The starting design was a 63-residue minibinder set against the substrate-binding protein of a molybdate ABC transporter from Pseudomonadota. All structures and effects on binding were computed, not measured, and are at best plausible estimates.

Target sequence: MIHPLRHWLFVSLTSFVVAAFPAHARASELTLALANSTCEAMSRVGDLYRASHPARFIYLCKSSGLLAKGMRGGALKADVFVSADREWMDFAVEHGLVAADQVSSLGGNTLVVATPKNSPMQRLDWPELASDKVTAILIGDPSTAPFGRHAKEALEASGLWDRVKHKIQTRKNIELLADSLGTSSPNTVGILFKTNLTDQLRQLHTVDKKLHQPIRYYMAPLRASTGNADVTDFLKFVQGQAVSEIFQAEGFDVSAP

Starting binder sequence: MSDNDDIDIFIYDEDDGVTIKVKKKKKLIMKITVSKSDLSKALKQVKEVVGDFSGLDFLVFFF

Backbone model:
């Protein structure tokens, strides 16, 4: 039989329970396939995005070429691809992973020569890469990493490549280069993006921009993710002024191409 | 915001392995460095801490 005591309980309890029921948007899950040189900046973007959009992120940090090849081969499922050059973005377009009209620019970067902080070298002129002062030159893998391709371009354009290629050691990505360079011998240098210098490194030289193609970052959703409103909202946010300011604060060139 | 809404997972190459970092509210709460052959076990440990992330299911094949 129904008891009169339930009148008191269900009036108060029902109102609070219904109000506490979550009809709230669940956090989006976004997987970002990021050229290594953008990972720190993009994590700051994700932090800002979360202030107004519940979101959880997976940041996959790898060279642009290895990301593109992984997506082509079907091994990688991601929502957004960020490439450190046009070549690997064009590869993604050519293989149907990304629609050409969905590609946008995120800005540029600067190529520098660096050495471990404990090295006695304070400066190095570009031709001195061929000298006995330098016994090893770390670059990115030119076949997969744009910062490595730009380094090779600069060495070729200046006539140094054949003189230094026996000193070249490659690293899979810019983060591995920066880390291994920081613990290398004092006669080791690395060629990497300025934005990836660490407290363990000293910049010796800024590579002349005339020696290589412009360094530009490109972003696009994967075609499989273009129907996802969470991805569309994130991409719109990334193209906003607040994100441009984050990239500028991280040292990227945010000037229009 | 629930406790799981402010979780980020970072996955990086190493020379012979993979590093996974988990941040919650920008604070590092887990860091695992494993060989590529042990990546599946590492991802299970991550899922035990952070719950399911659909993007984690394919990473074993990529790395």
């Amino acid at each position: 039989m129904i008891h009169p005591l339930r009148h008191w309980l269900f009036v108060s309890l029902t109102s609070f329970v219904v109000a506490a029921f979550p009809a709230h948007a669940r956090a989006s899950e976004l997987t970002l396939a990021l050229a290594n040189s953008t990972c720190e900046a993009m994590s700051r973007v994700g932090d800002l995005y979360r202030a107004s959009h519940p979101a959880r992120f997976i940041y996959l940090c790898k060279s642009s070429g290895l990301l593109a090849k992984g997506m082509r081969g079907g091994a990688l499922k991601a929502d957004v691809f960020v490439s450190a050059d046009r070549e690997w973005m064009d590869f993604a377009v050519e293989h149907g992973l990304v629609a050409a009209d969905q590609v946008s620019s995120l800005g540029g970067n600067t190529l520098v020569v660096a050495t471990p902080k404990n090295s006695p070298m304070q400066r190095l002129d570009w031709p001195e890469l061929a000298s006995d002062k330098v016994t090893a030159i770390l670059i990115g893998d030119p076949s997969t990493a744009p910062f490595g391709r730009h380094a090779k371009e600069a060495l070729e354009a200046s006539g140094l490549w054949d003189r230094v290629k026996h000193k070249i050691q490659t690293r899979k990505n810019i983060e591995l280069l920066a880390d291994s360079l920081g613990t290398s011998s004092p006669n080791t240098v690395g060629i990497l993006f300025k934005t990836n210098l660490t407290d363990q490194l000293r910049q010796l030289h800024t590579v002349d921009k005339k020696l290589h193609q412009p360094i530009r970052y490109y972003m696009a959703p994967l075609r499989a993710s273009t129907g996802n409103a969470d991805v569309t909202d994130f991409l719109k946010f990334v193209q906003g002024q607040a994100v441009s300011e984050i990239f500028q604060a991280e040292g990227f060139d945010v000037s229009a191409p | 915001m629930s406790d799981n809404d402010d979780i980020d997972i970072f996955i990086y190459d190493e020379d012979d392995g993979v590093t996974i970092k988990v941040k919650k509210k920008k604070k590092l709460i887990m860091k695992i460095t494993v060989s590529k052959s042990d990546l599946s076990k590492a991802l299970k440990q991550v899922k035990e801490v952070v719950g399911d992330f659909s993007g984690l299911d394919f990473l074993v094949f990529f790395f």

The binder's first strand ran along a target strand, with I9 and I11 forming backbone hydrogen bonds to target F57, Y59 and C61. At one end, binder D6 and D8 made salt bridges with target R50, and at the other, binder D13 paired with target K62. The binder's loop residue F53 lay against target R56 and I58, while F62, in its second helix, rested on target K62, G70, A75 and L76.

Each trial made one or two replacements in the best binder so far, called the parent.

## Trial 1: E14→T

E14→T was predicted to be helpful, and the variant became the parent. The glutamate had only grazed target K172 and L176, and the shorter, neutral threonine grazed L176 alone. A few contacts disappeared elsewhere, including that of binder Y12 with target C61, so the contacts did not explain the gain.

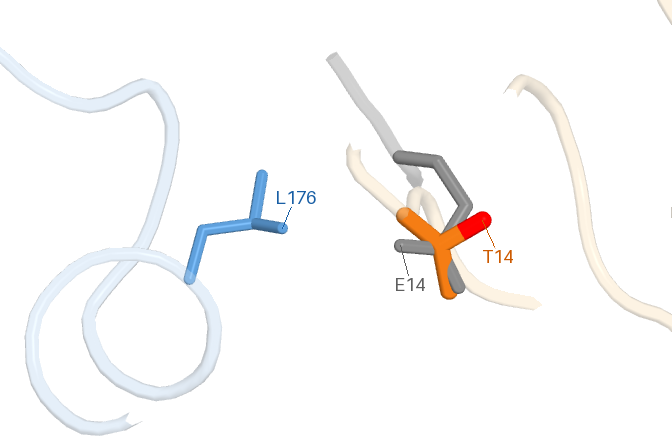
E14→T beside target L176, with the old side chain in gray, the new one in orange and the target in blue. Dashes in these pictures mark polar contacts in a single prediction; the discussion ignores those that don't recur across predictions.

## Trial 2: F61→M

Predicted binding was essentially unchanged by F61→M, and the parent was kept. In the second helix, methionine settled against target A75, which phenylalanine had only brushed, and binder F62 and F63 reached target L60. The added packing brought no evident benefit.

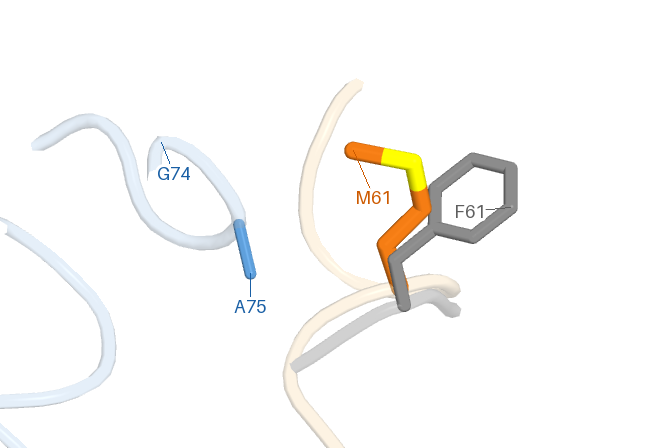
F61→M with target G74 and A75.

## Trial 3: I9→V and F53→H

With I9→V and F53→H, predicted binding was weaker. Valine preserved the strand's backbone hydrogen bonds and its contact with target I58. In the loop, histidine still met target E29 and I58 but lost R56 and F57, both of which F53 had covered in this parent. The smaller, more polar ring was the likelier cause, although neither replacement was tested alone.

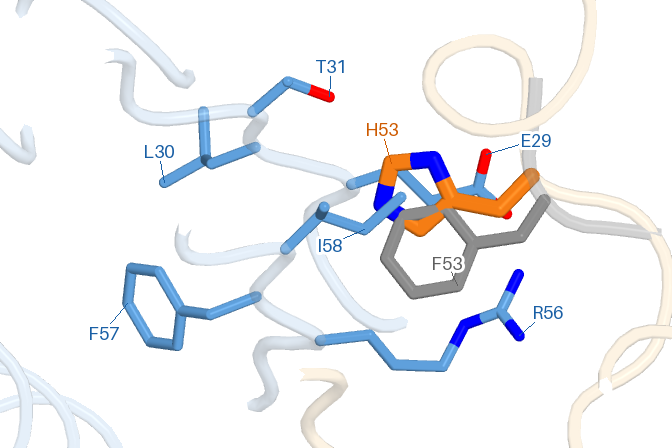
F53→H with target E29, L30, T31, R56, F57 and I58.

## Trial 4: F62→M

On its own, F62→M underperformed the parent in silico. The phenylalanine had occupied a largely nonpolar patch formed by target K62, L66, L67, G70, A75 and L76, and methionine no longer reached L66 or A75. Hydrophobicity alone seemed insufficient here, perhaps because a flexible chain could not supply the broad, rigid face of an aromatic ring.

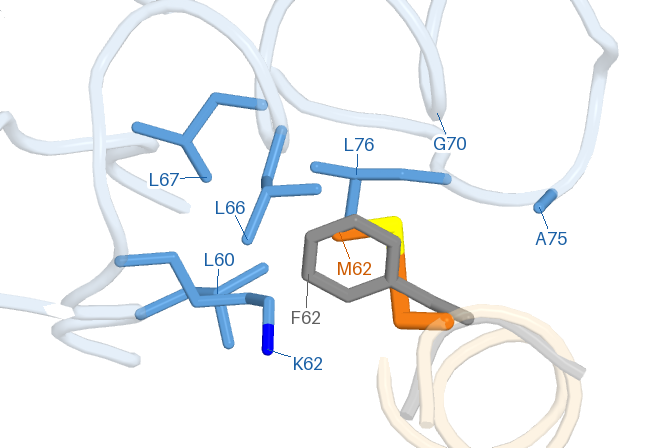
F62→M among target L60, K62, L66, L67, G70, A75 and L76.

## Trial 5: D8→W and I9→V

The combination of D8→W and I9→V was predicted to be very harmful. Tryptophan spread over target D47, R50, F57 and Y59, but could not replace the aspartate's salt bridge to R50. Valine kept the backbone pairing while losing touch with target I58. A bulky ring was probably a poor substitute for the arginine's polar partner, though the shorter side chain at binder position 9 may have contributed.

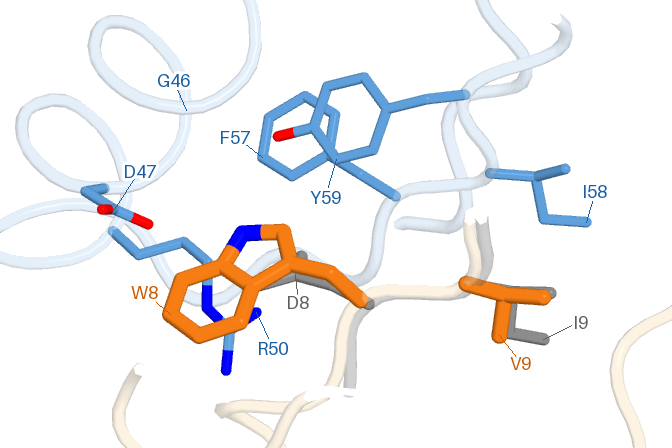
D8→W and I9→V with target G46, D47, R50, F57, I58 and Y59.

## Trial 6: F53→D and F62→L

Predicted binding was sharply reduced by F53→D with F62→L. Aspartate gave up the ring's packing against target E29, R56, F57 and I58 for a salt bridge with target R26. Leucine retained only target L76 from the patch that binder F62 had filled. The new charge pair apparently could not offset the removal of two aromatic side chains, whose separate costs were not resolved.

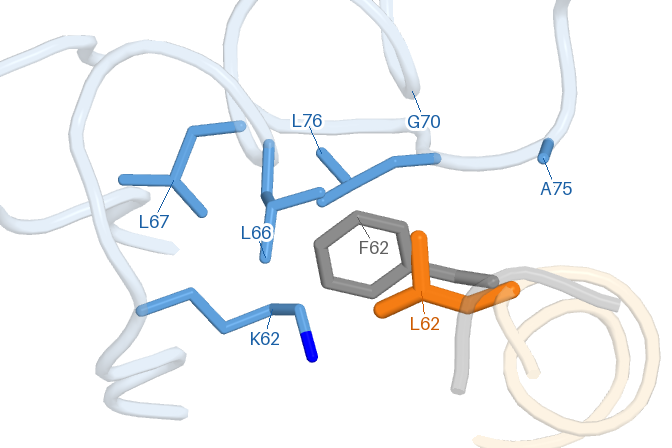
F62→L with target K62, L66, L67, G70, A75 and L76.

## Trial 7: D8→S and F10→I

Together, D8→S and F10→I were predicted to be harmless but no improvement, so the parent stood. Serine exchanged the salt bridge to target R50 for a hydrogen bond and removed a negative charge near target D47. Isoleucine stayed on target Y59 but left S43, while binder K23 engaged target S43 and D47. These changes may have balanced, suggesting that a small polar residue could serve at binder position 8.

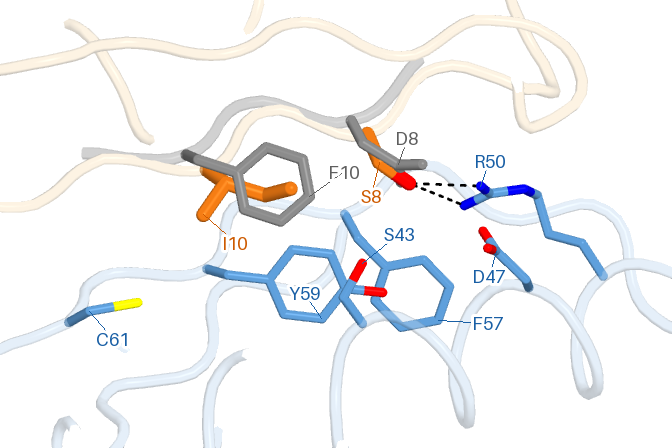
D8→S and F10→I with target S43, D47, R50, F57, Y59 and C61.

## Trial 8: I9→K

The single replacement I9→K was expected to hurt binding severely. Lysine maintained the backbone hydrogen bonds and the contact with target I58, and even added a salt bridge to target E29. However, its charge lay close to target R56, and the hydrogen bonds from binder I7 to target F57 and binder D52 to target R56 were lost. Repulsion and the loss of a nonpolar, strand-favoring residue plausibly outweighed the new pairing.

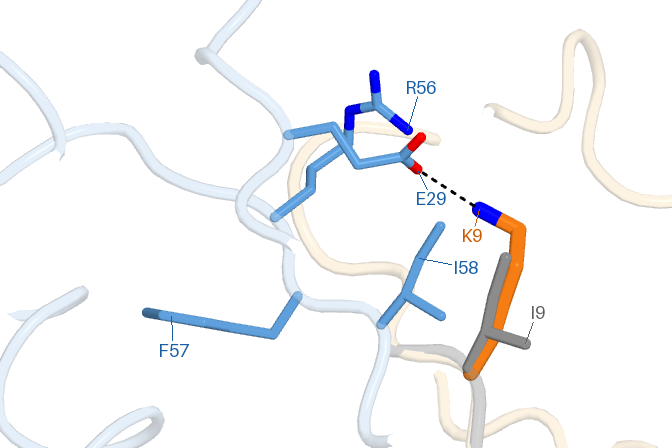
I9→K with target E29, R56, F57 and I58.

## Trial 9: F53→V

F53→V gave weaker predicted binding. Like histidine before it, valine touched target E29 and I58 but not R56 or F57, and binder D6 also parted from target R50. Because this replacement stood alone and remained nonpolar, it suggested that the size and shape of phenylalanine mattered in the loop.

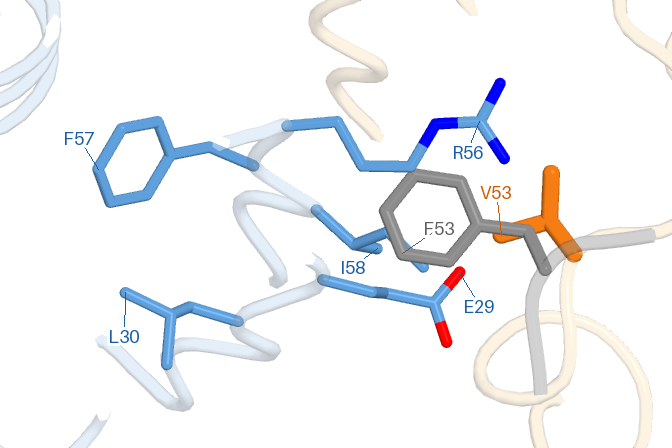
F53→V with target E29, L30, R56, F57 and I58.

## Trial 10: F62→Y

F62→Y left predicted binding about the same and was not adopted. Tyrosine held on to target K62, A75 and L76 but lost L66, L67 and G70. It touched less of the patch than methionine had, yet was better tolerated, which pointed to the aromatic ring as the important feature.

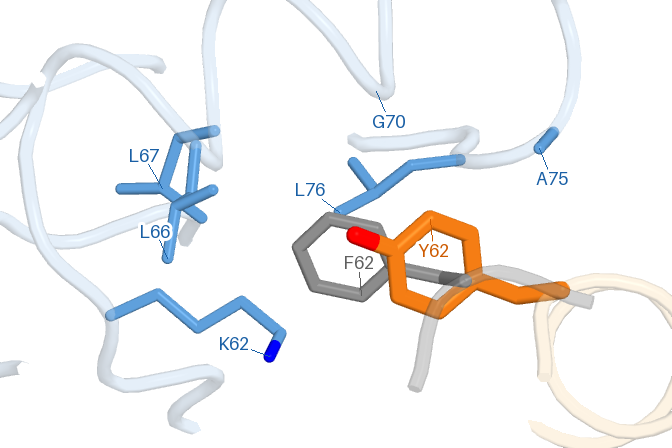
F62→Y with target K62, L66, L67, G70, A75 and L76.

## Trial 11: Y12→W and F58→V

The variant carrying Y12→W and F58→V roughly matched the parent in silico and did not displace it. Tyrosine had only skimmed target C61, and tryptophan made similarly faint contact with target C61 and E175. Valine lost the phenylalanine's packing against target K77 and scarcely reached A75. Both binder positions appeared peripheral.

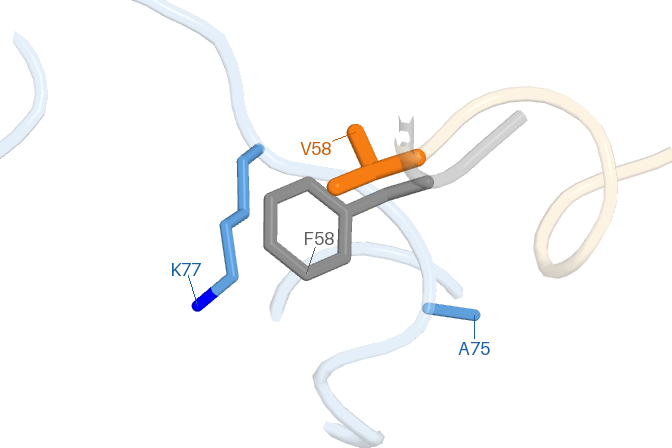
F58→V with target A75 and K77.

## Trial 12: K26→E and V50→P

Predicted binding was far weaker after K26→E and V50→P. The lysine had rested against target D47, so glutamate brought two negative charges together. Proline lost the valine's slight contact with target R56 and, lacking a backbone amide hydrogen, may have disturbed the binder's first helix. The salt bridge from binder D6 to target R50 also broke. Either replacement could have been responsible.

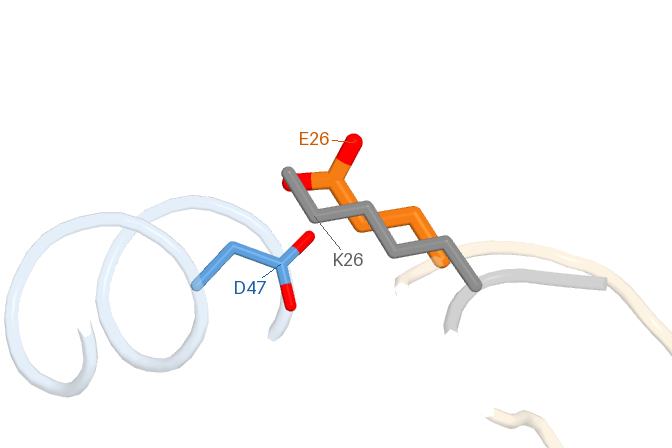
K26→E beside target D47.

## Trial 13: K26→L and F58→Q

K26→L with F58→Q was expected neither to help nor to hurt, and the parent was retained. Leucine lay against target D47 and glutamine against target K77, as their predecessors had. The binder therefore seemed to need neither a positive charge at position 26 nor a ring at position 58.

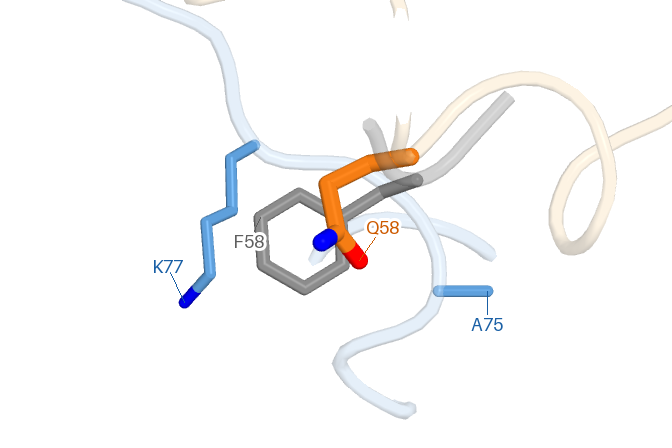
F58→Q with target A75 and K77.

## Trial 14: N4→Y and L56→M

The pair N4→Y and L56→M outperformed the parent in silico, and both were carried forward with E14→T. Tyrosine packed against target R56, which asparagine had hardly reached, whereas methionine gave up the leucine's contact with target I58 and found no steady partner. Binder D8 took over from I7 in hydrogen bonding to the backbone of target F57, and binder D6 lost its salt bridge. Aromatic rings often pack well against arginine, making the tyrosine a plausible contributor, but its effect was not isolated.

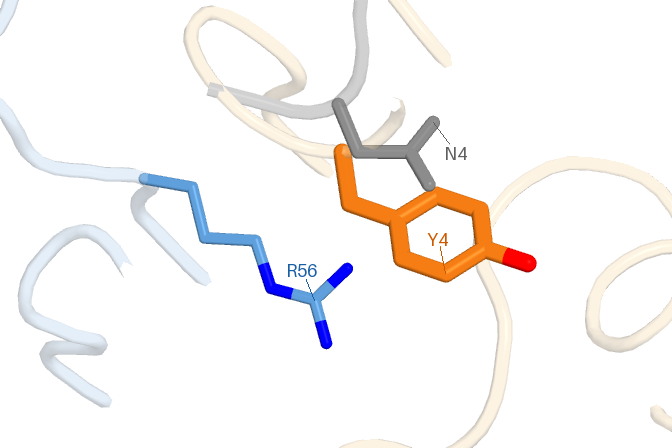
N4→Y beside target R56.

## Trial 15: G55→S and F62→M

Relative to the new parent, G55→S with F62→M was predicted to be harmful. Serine added only a glancing contact with target T31 to the glycine's faint one with target K77. Methionine again lost target L66 and A75. The resemblance to trial 4 suggested that the missing ring was the main cause.

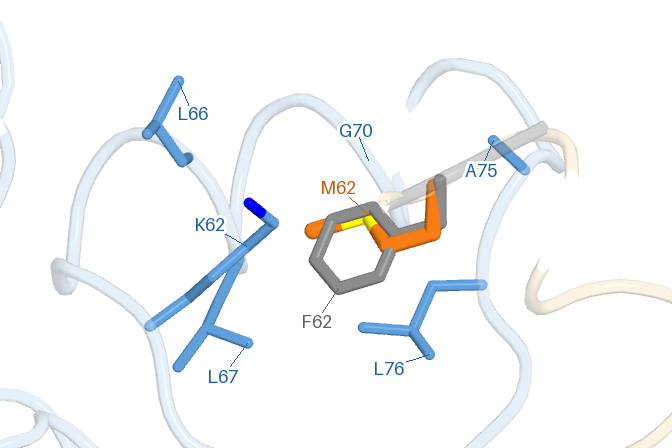
F62→M with target K62, L66, L67, G70, A75 and L76.

## Trial 16: D8→K and D13→M

D8→K and D13→M greatly reduced predicted binding. The variant could not be placed reliably on the target, so its contacts were unknown. In the parent, the two aspartates had secured opposite ends of the strand through target R50 and K62. Removing both charges, and possibly setting a lysine against that arginine, was a reasonable explanation.

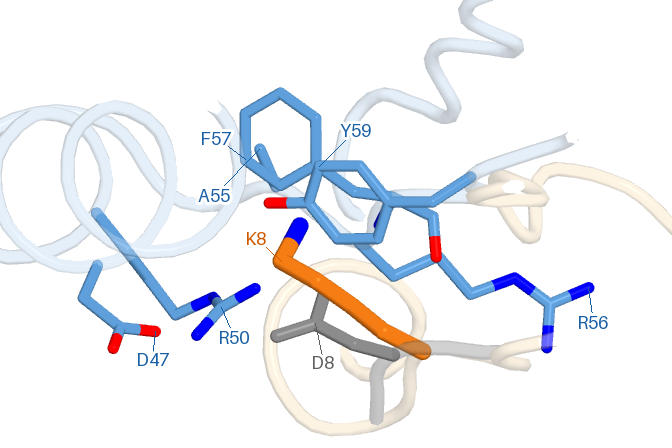
D8→K, with the variant overlaid on the parent's pose, beside target D47, R50, A55, R56, F57 and Y59.

## Trial 17: S54→P and M56→L

S54→P combined with the reversion M56→L underperformed by a wide margin in silico. The serine's backbone hydrogen bond to target E29 vanished, and proline only brushed that residue. Leucine regained contact with target I58. Since earlier parents had accommodated this leucine, proline's rigid backbone and missing amide hydrogen were the stronger suspects, though the reversion may have added to the loss.

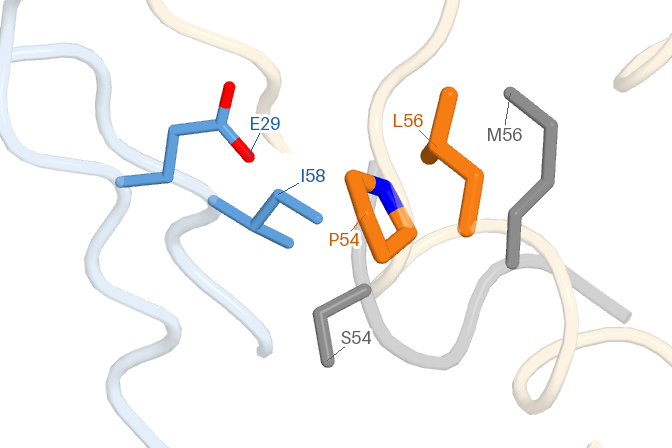
S54→P and M56→L with target E29 and I58.

## The final design

The best design came from trial 14 and carried N4→Y, E14→T and L56→M. Its predicted binding was much stronger than that of the starting design, and its interface was modelled with confidence.

Final binder sequence: MSDYDDIDIFIYDTDDGVTIKVKKKKKLIMKITVSKSDLSKALKQVKEVVGDFSGMDFLVFFF

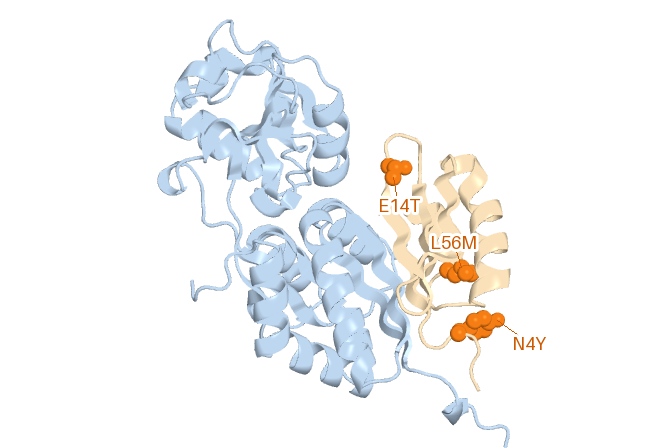
The final complex, with the target in pale blue, the binder in pale orange and the side chains that differ from the start as orange spheres.

## What the predictions favored

The predictions favored a binder strand paired with target F57 to C61, with nonpolar I9 and I11 lying on target I58 and L60. Binder position 8 suited a small polar partner for target R50, either aspartate or, in one paired trial, serine. At the strand's other end, binder D13 supplied a charge partner for target K62, although its value was not tested alone.

Two aromatic binder residues supported the strand: phenylalanine at position 53, over target I58, and phenylalanine or tyrosine at position 62, against target K62, A75 and L76. Threonine was preferred to glutamate at binder position 14, and binder Y4, on target R56, was favored jointly with M56. Binder positions 12, 58 and 61 tolerated the changes tried.

The predictions disfavored lysine at binder position 9 and nonaromatic side chains at 53 or 62. Paired replacements also argued, less conclusively, against a bulky or positive residue at binder position 8, an acidic residue at 26 facing target D47, and proline at binder position 50 or 54.